Designing a minibinder for an ArsR family transcriptional regulator

The target is a bacterial transcriptional regulator of the ArsR family. The binder is a 68-residue minibinder with three helices.

Target sequence: MNQQNLSDPEDETPGDQDDILITGDEDIDRAARSLKAMSHPLRLKILCTLGSSEVSVQEIVEHVGTSQSNISQHLAILRDKGILSARKDANRVYYRVGDPRTLRLIGMMREVFCTM

Starting binder: QSKADKLAKYLQDLADSPEFRAALRRIKARREAESSAGGREYSDNSYVLEFLAENEDEFRRRLRELAQ

The site is mostly helical. It offers nonpolar side chains, including target Ile28, Leu35, Leu105, Met108 and Phe113, alongside charged ones such as target Asp25, Lys36 and Arg104.

Every structure and outcome here reflects a computed prediction rather than a laboratory measurement. Each mutant is made from, and compared with, the baseline, meaning the best design so far. Residues belong to the binder unless marked as the target's.

1. Q: Imagine a binder differing from the baseline only by D5N+L7M+E50M. How does its predicted affinity compare? A: It is lower, so the starting design stays. Met7 keeps Leu7's contacts with target Leu44, Met109 and Phe113 but loses target Met116. Asn5 settles against target Pro41, Met50 has no lasting contact, and Leu49 leaves target Leu105. Looser nonpolar packing may explain the decline.

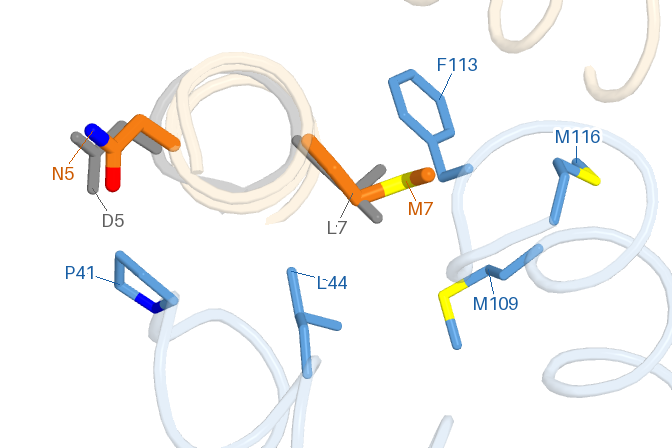
L7M and D5N near target Pro41, Leu44, Met109 and Phe113, with old side chains gray, new ones orange and target residues blue. The close-ups each come from a single predicted structure, whose polar contacts are dashed; only those that persist from model to model count as bonds in the text.

2. Q: Is A4I+E50Q+L52F predicted to hold the target more firmly than the baseline does? A: Yes, more firmly, and this mutant becomes the baseline. Leu52 reaches only target Leu105, whereas the larger Phe52 also reaches target Leu35. Ile4 trades target Pro41 and Met116 for target Leu44, and Gln50 still just grazes target Arg101. Fuller coverage of nonpolar surface plausibly helps, though no replacement is isolated.

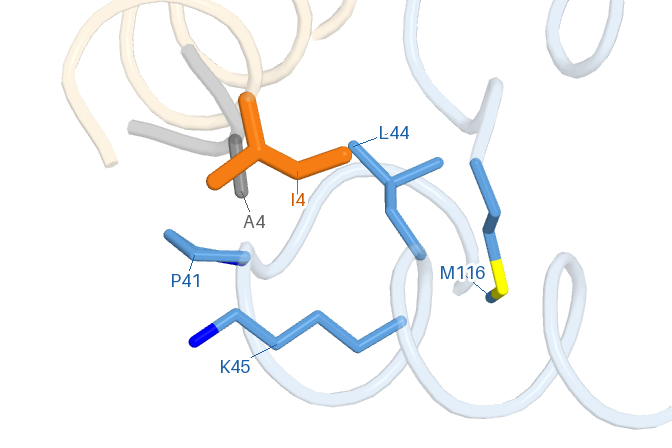
A4I beside target Pro41, Leu44, Lys45 and Met116.

3. Q: If the binder carries E41P+D44P, does its modelled binding get stronger? A: No, it stays about the same, and the baseline stands. Loop position 41 has no lasting target contact either way. Pro44 gives up Asp44's salt bridge to target Arg30 but rests against target Arg30 and Ala31, suggesting that the bridge is dispensable.

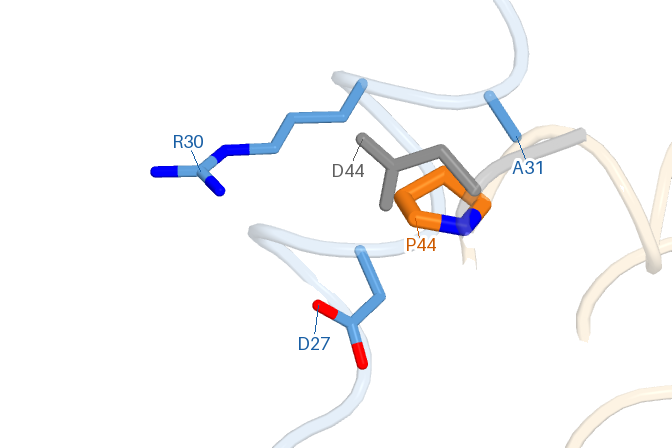
D44P beside target Asp27, Arg30 and Ala31.

4. Q: Suppose the only change is E56L+L66R. How does the expected affinity compare? A: It is lower, and the mutant is dropped. Leu56 still touches target Met108 but cannot form Glu56's salt bridge to target Arg104. Charged Arg66 loses Leu66's nonpolar contact with target Phe113. Either loss could matter.

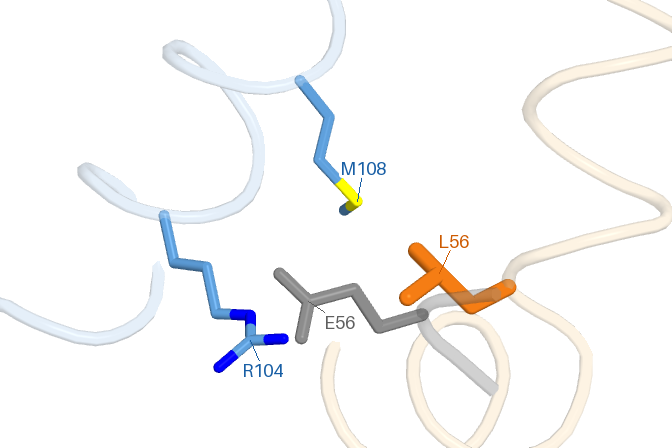
E56L beside target Arg104 and Met108.

5. Q: Does L14A+D16S+R25K give a firmer predicted hold on the target? A: No, a looser one, so the baseline stays. Short Ala14 no longer reaches target Leu35. Ser16 makes a hydrogen bond to target Lys36 in place of a salt bridge, and Lys25 keeps the bridge to target Asp25 but leaves target Ile28. These smaller side chains may together surrender too much contact.

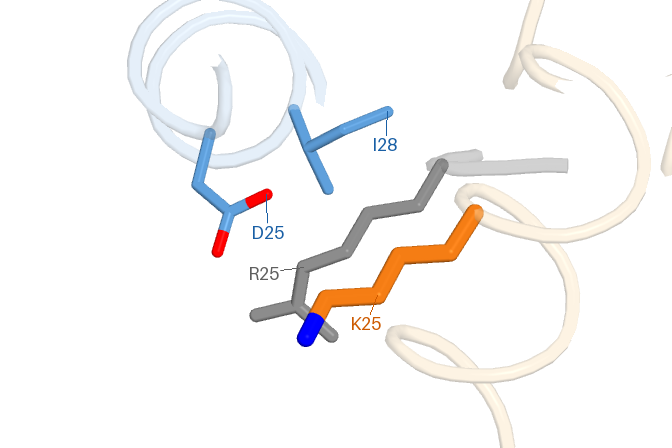
R25K beside target Asp25 and Ile28.

6. Q: With L7F+F20G, does computed binding strengthen? A: No, it weakens greatly, and neither replacement is kept. Gly20 removes the ring lying on target Ala32 and Leu35, while Phe7 retains target Met109 and Phe113 but loses target Leu44. Leu14 also leaves target Leu35. Glycine may open a cavity and loosen the second helix, although its effect cannot be separated from Phe7's.

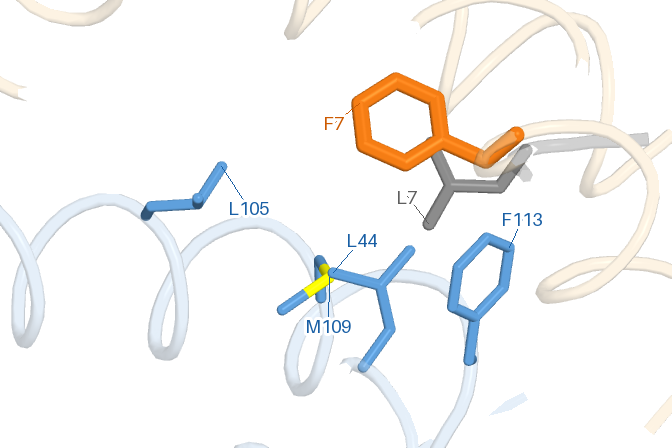
L7F among target Leu44, Leu105, Met109 and Phe113.

7. Q: Picture the baseline with just K3P+Q50E. Where does its predicted affinity stand? A: It is roughly unchanged, so the baseline remains. Pro3 lies against target Phe113 as Lys3 does, and Glu50 loses only a glancing contact with target Arg101. Proline is often tolerated at the start of a helix, which may apply here.

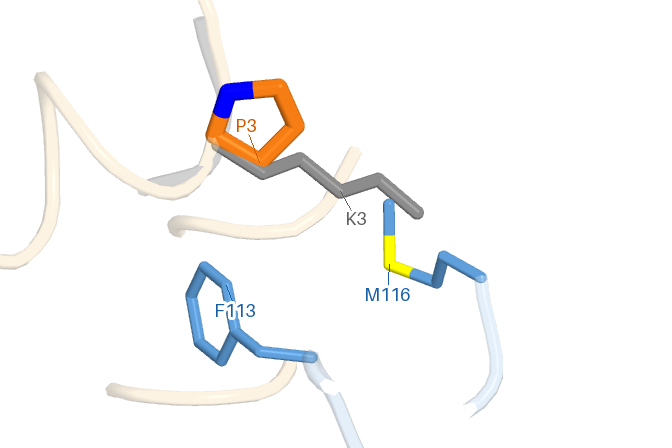
K3P beside target Phe113 and Met116.

8. Q: Is the target expected to be bound more firmly with D44P+S46E? A: Yes, and both replacements carry forward. Ser46 only brushes target Arg101, whereas Glu46 forms a salt bridge with it, despite the like charge of nearby target Asp99. Pro44 again touches target Arg30 without a salt bridge. Given mutant 3, the new charge pairing is a plausible explanation, but S46E is not tested alone.

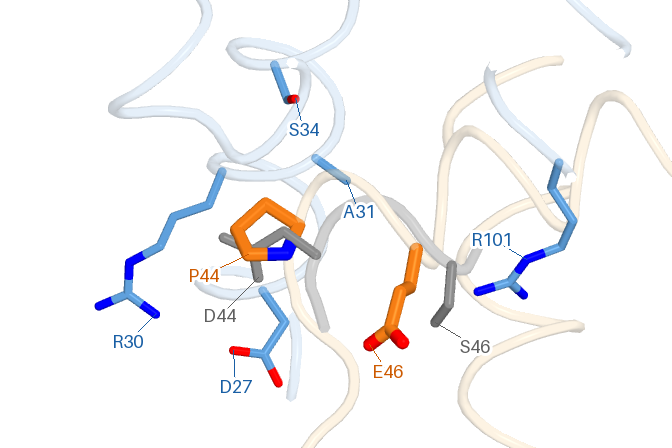
D44P and S46E near target Arg30, Ser34 and Arg101.

9. Q: If the binder carries D16W+P44Q+L63Y, does predicted binding get stronger? A: No, it becomes much weaker, and the baseline holds. Trp16 touches target Lys36 but loses the salt bridge, while Gln44 adds contact with target Ser34. Tyr63 keeps Leu63's partners, target Met108, Met109, Val112 and Phe113, but Phe59 leaves target Leu105. The lost bridge, or a bulky ring bringing a hydroxyl into a nonpolar patch, could contribute.

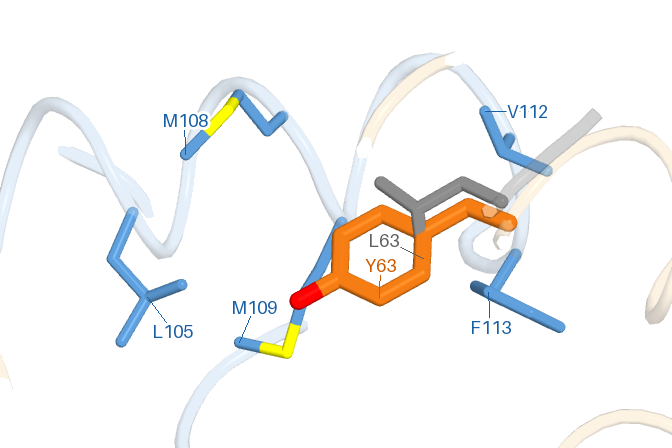
L63Y among target Met108, Met109, Val112 and Phe113.

10. Q: Consider a mutant differing only by L7M+F52L+E56L. How does its modelled affinity compare? A: It is far lower, and the mutant is discarded. Leu52 loses target Leu35, and Leu56 loses the bridge to target Arg104. Met7 no longer touches target Met109, nor do Phe59 and Leu63. The result agrees with mutants 1, 2 and 4, suggesting that several costs accumulate.

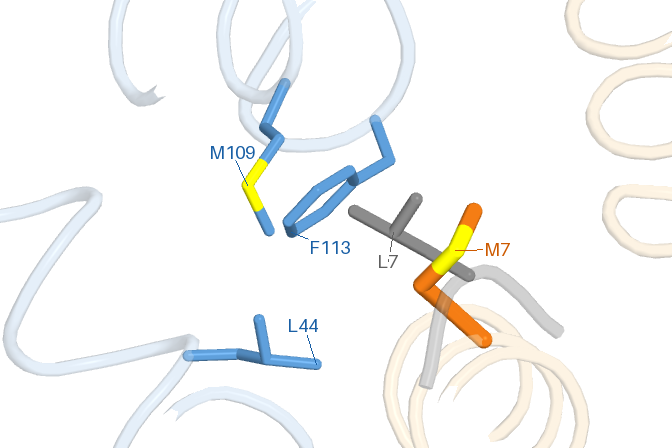
L7M among target Leu44, Met109 and Phe113.

11. Q: Is F20L+L24W+F52I predicted to grip the target more firmly? A: No, less firmly, so the baseline stays. Leu20 loses target Ala32 and only skims target Leu35, while Ile52 exchanges target Leu35 for target Met108. Trp24 extends its reach from target Ile28 to target Ala31 and Ala32, but apparently cannot make up for the missing phenylalanine rings, and may carry its own cost.

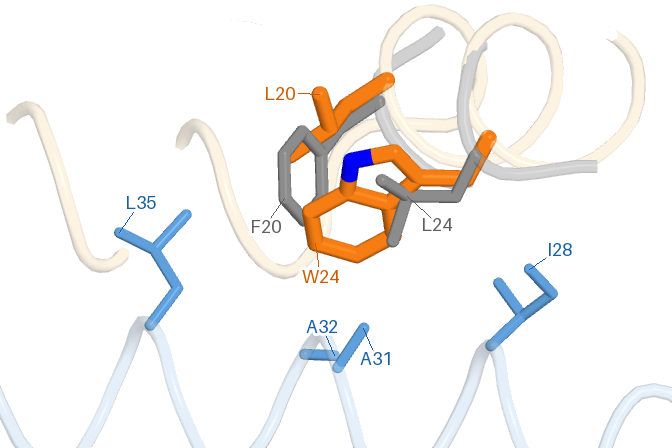
L24W and F20L near target Ile28, Ala31, Ala32 and Leu35.

12. Q: Does R21F+R25E+V48S strengthen computed binding? A: No, it weakens it, and nothing carries forward. Phe21 lies on target Ile28 and Ala32 but forfeits the salt bridge to target Asp29, and Glu25 forfeits the bridge to target Asp25. Ser48 swaps packing against target Ala31 and Leu35 for a hydrogen bond to that alanine's backbone. Removing positive charge beside an acidic stretch may hurt, as may the lost packing.

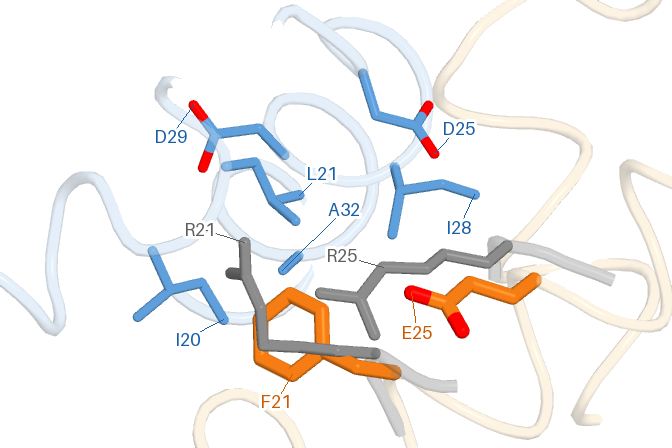
R21F and R25E near target Asp25, Ile28, Asp29 and Ala32.

13. Q: Imagine changing only D5E+Q12D+N45L. How does predicted affinity compare? A: It is higher, making this the new baseline. Where Asn45 merely brushes the surface, Leu45 settles onto target Gly82 and Ile83. Asp12 gains a salt bridge to target Lys36 and, like Gln12, hydrogen-bonds with target Ser39. Glu5 rests on target Pro41, and Leu11 gains target Leu35 and Ser39. Better packing and charge pairing may both help.

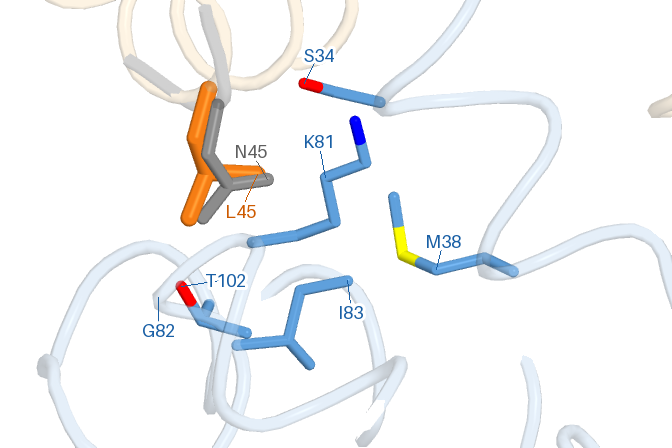
N45L among target Ser34, Met38, Gly82 and Ile83.

14. Q: Is the modelled hold firmer with L7Q+F20Y+A67I? A: No, it is less firm, and the baseline stands. Gln7 keeps Leu7's neighbours, target Leu44, Met109 and Phe113. Tyr20 adds a hydrogen bond to target Ala31's backbone, Ile67 adds target Val112, and Asp12 loses its hydrogen bond to target Ser39. The cost of burying polar groups in nonpolar surroundings may outweigh the additions.

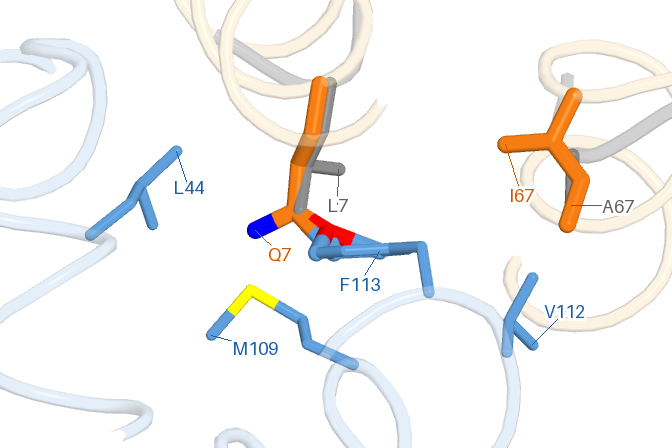
L7Q and A67I near target Leu44, Met109, Val112 and Phe113.

15. Q: If the binder carries F59M+R64Y, is binding expected to strengthen? A: No, it stays about level, so the baseline remains. Phe59 lies against target Leu105, Met108 and Met109, whereas Met59 only grazes target Met108. Tyr64 gains target Val112 as Leu63 loses it. The contacts do not clearly explain why so little changes.

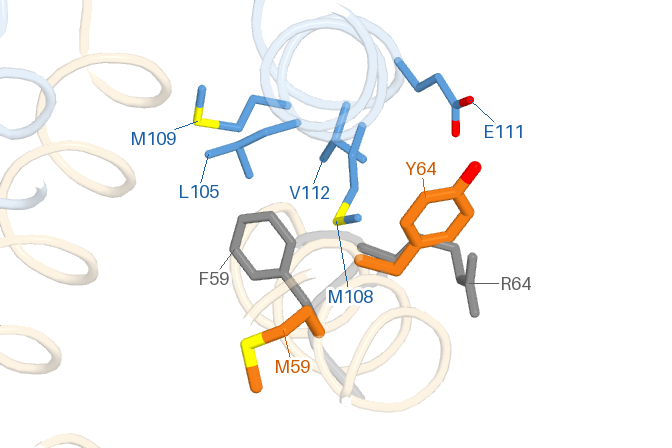
F59M and R64Y near target Leu105, Met108, Met109 and Val112.

16. Q: Take the baseline with only A23G+L24V+R61A. How does its computed affinity compare? A: It is comparable, and the mutant is not adopted. Positions 23 and 61 make no lasting target contact before or after. Val24 keeps target Ile28 and adds target Ala31, so a smaller nonpolar side chain seems adequate there.

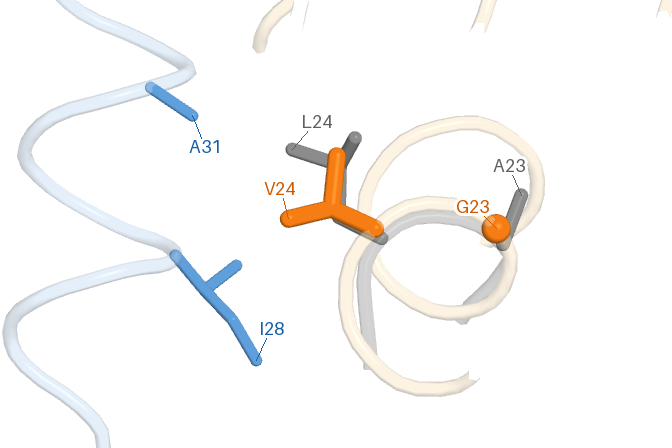
L24V and A23G shown with target Ile28 and Ala31.

17. Q: Is L14K+P44W predicted to leave the target more firmly bound? A: No, less firmly, so the baseline stays. Lys14 scarcely reaches Leu14's partner, target Leu35, and Phe20 loses target Ala32. Trp44 spreads beyond target Arg30 onto target Asp27 and Ala31. As in mutant 5, thinner packing on target Leu35 is a possible cause.

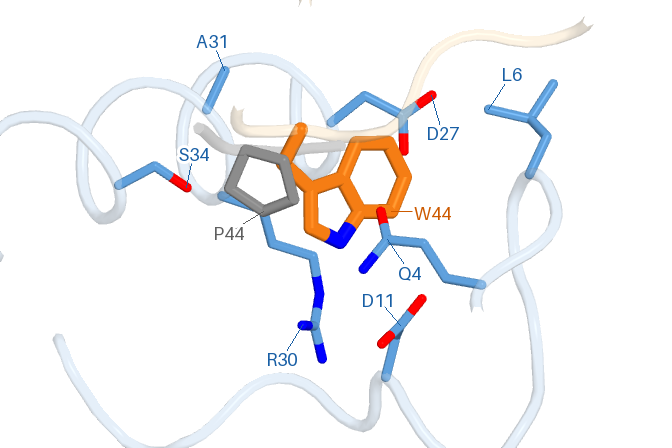
P44W beside target Asp27, Arg30, Ala31 and Ser34.

18. Q: With D12L+L66M, does modelled binding get stronger? A: No, it stays about the same, and the baseline is retained. Leu12 trades polar bonds with target Lys36 and Ser39 for packing against them, and Met66 preserves contact with target Phe113. Packing may offset the lost bonds, so charge at position 12 appears optional.

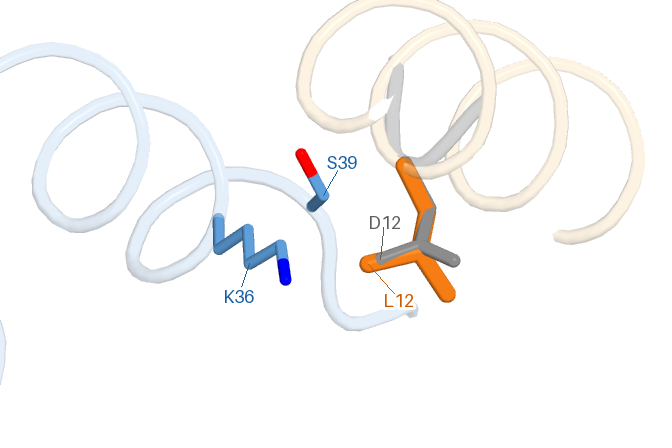
D12L beside target Lys36 and Ser39.

The best design overall is mutant 13, carrying A4I+D5E+Q12D+D44P+N45L+S46E+E50Q+L52F. It is predicted to bind far better than the starting design, and its interface is modelled with confidence.

Final binder: QSKIEKLAKYLDDLADSPEFRAALRRIKARREAESSAGGREYSPLEYVLQFFAENEDEFRRRLRELAQ

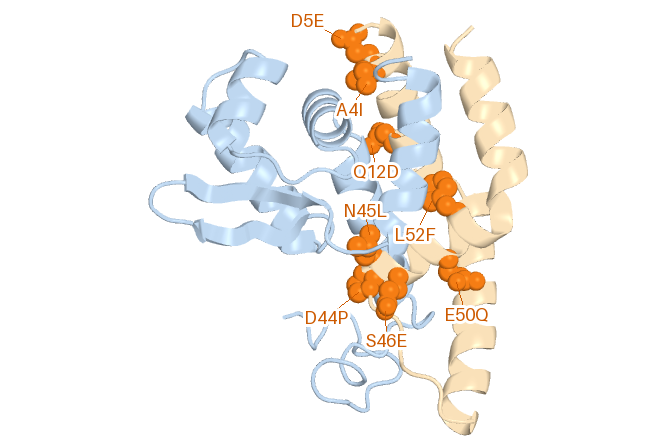
The whole final complex, with the target pale blue, the binder pale orange and side chains that differ from the start as orange spheres.

What does this target want from a binder? Replacements come in groups here, so preferences at single positions are inferences. The predictions favor a broad nonpolar core: Leu14, Phe20, Val48 and Phe52 around target Leu35, Ile4 and Leu7 against target Leu44, and Leu7, Leu63 and Leu66 against target Phe113. Leu45 extends this surface to target Gly82 and Ile83.

Around that core, they favor complementary charges: Arg21 and Arg25 facing target Asp29 and Asp25, and Asp16, Glu46 and Glu56 facing target Lys36, Arg101 and Arg104, respectively. Positions 3, 12, 24 and 59 tolerate some change, as does position 66 if it stays nonpolar.

The predictions argue against shrinking the side chains around target Leu35, putting polar groups into the core, or stripping those charges. Every mutant that replaces Leu7 or Phe20 fares worse, and none that adds tryptophan improves on its baseline, even where the ring touches more of the target.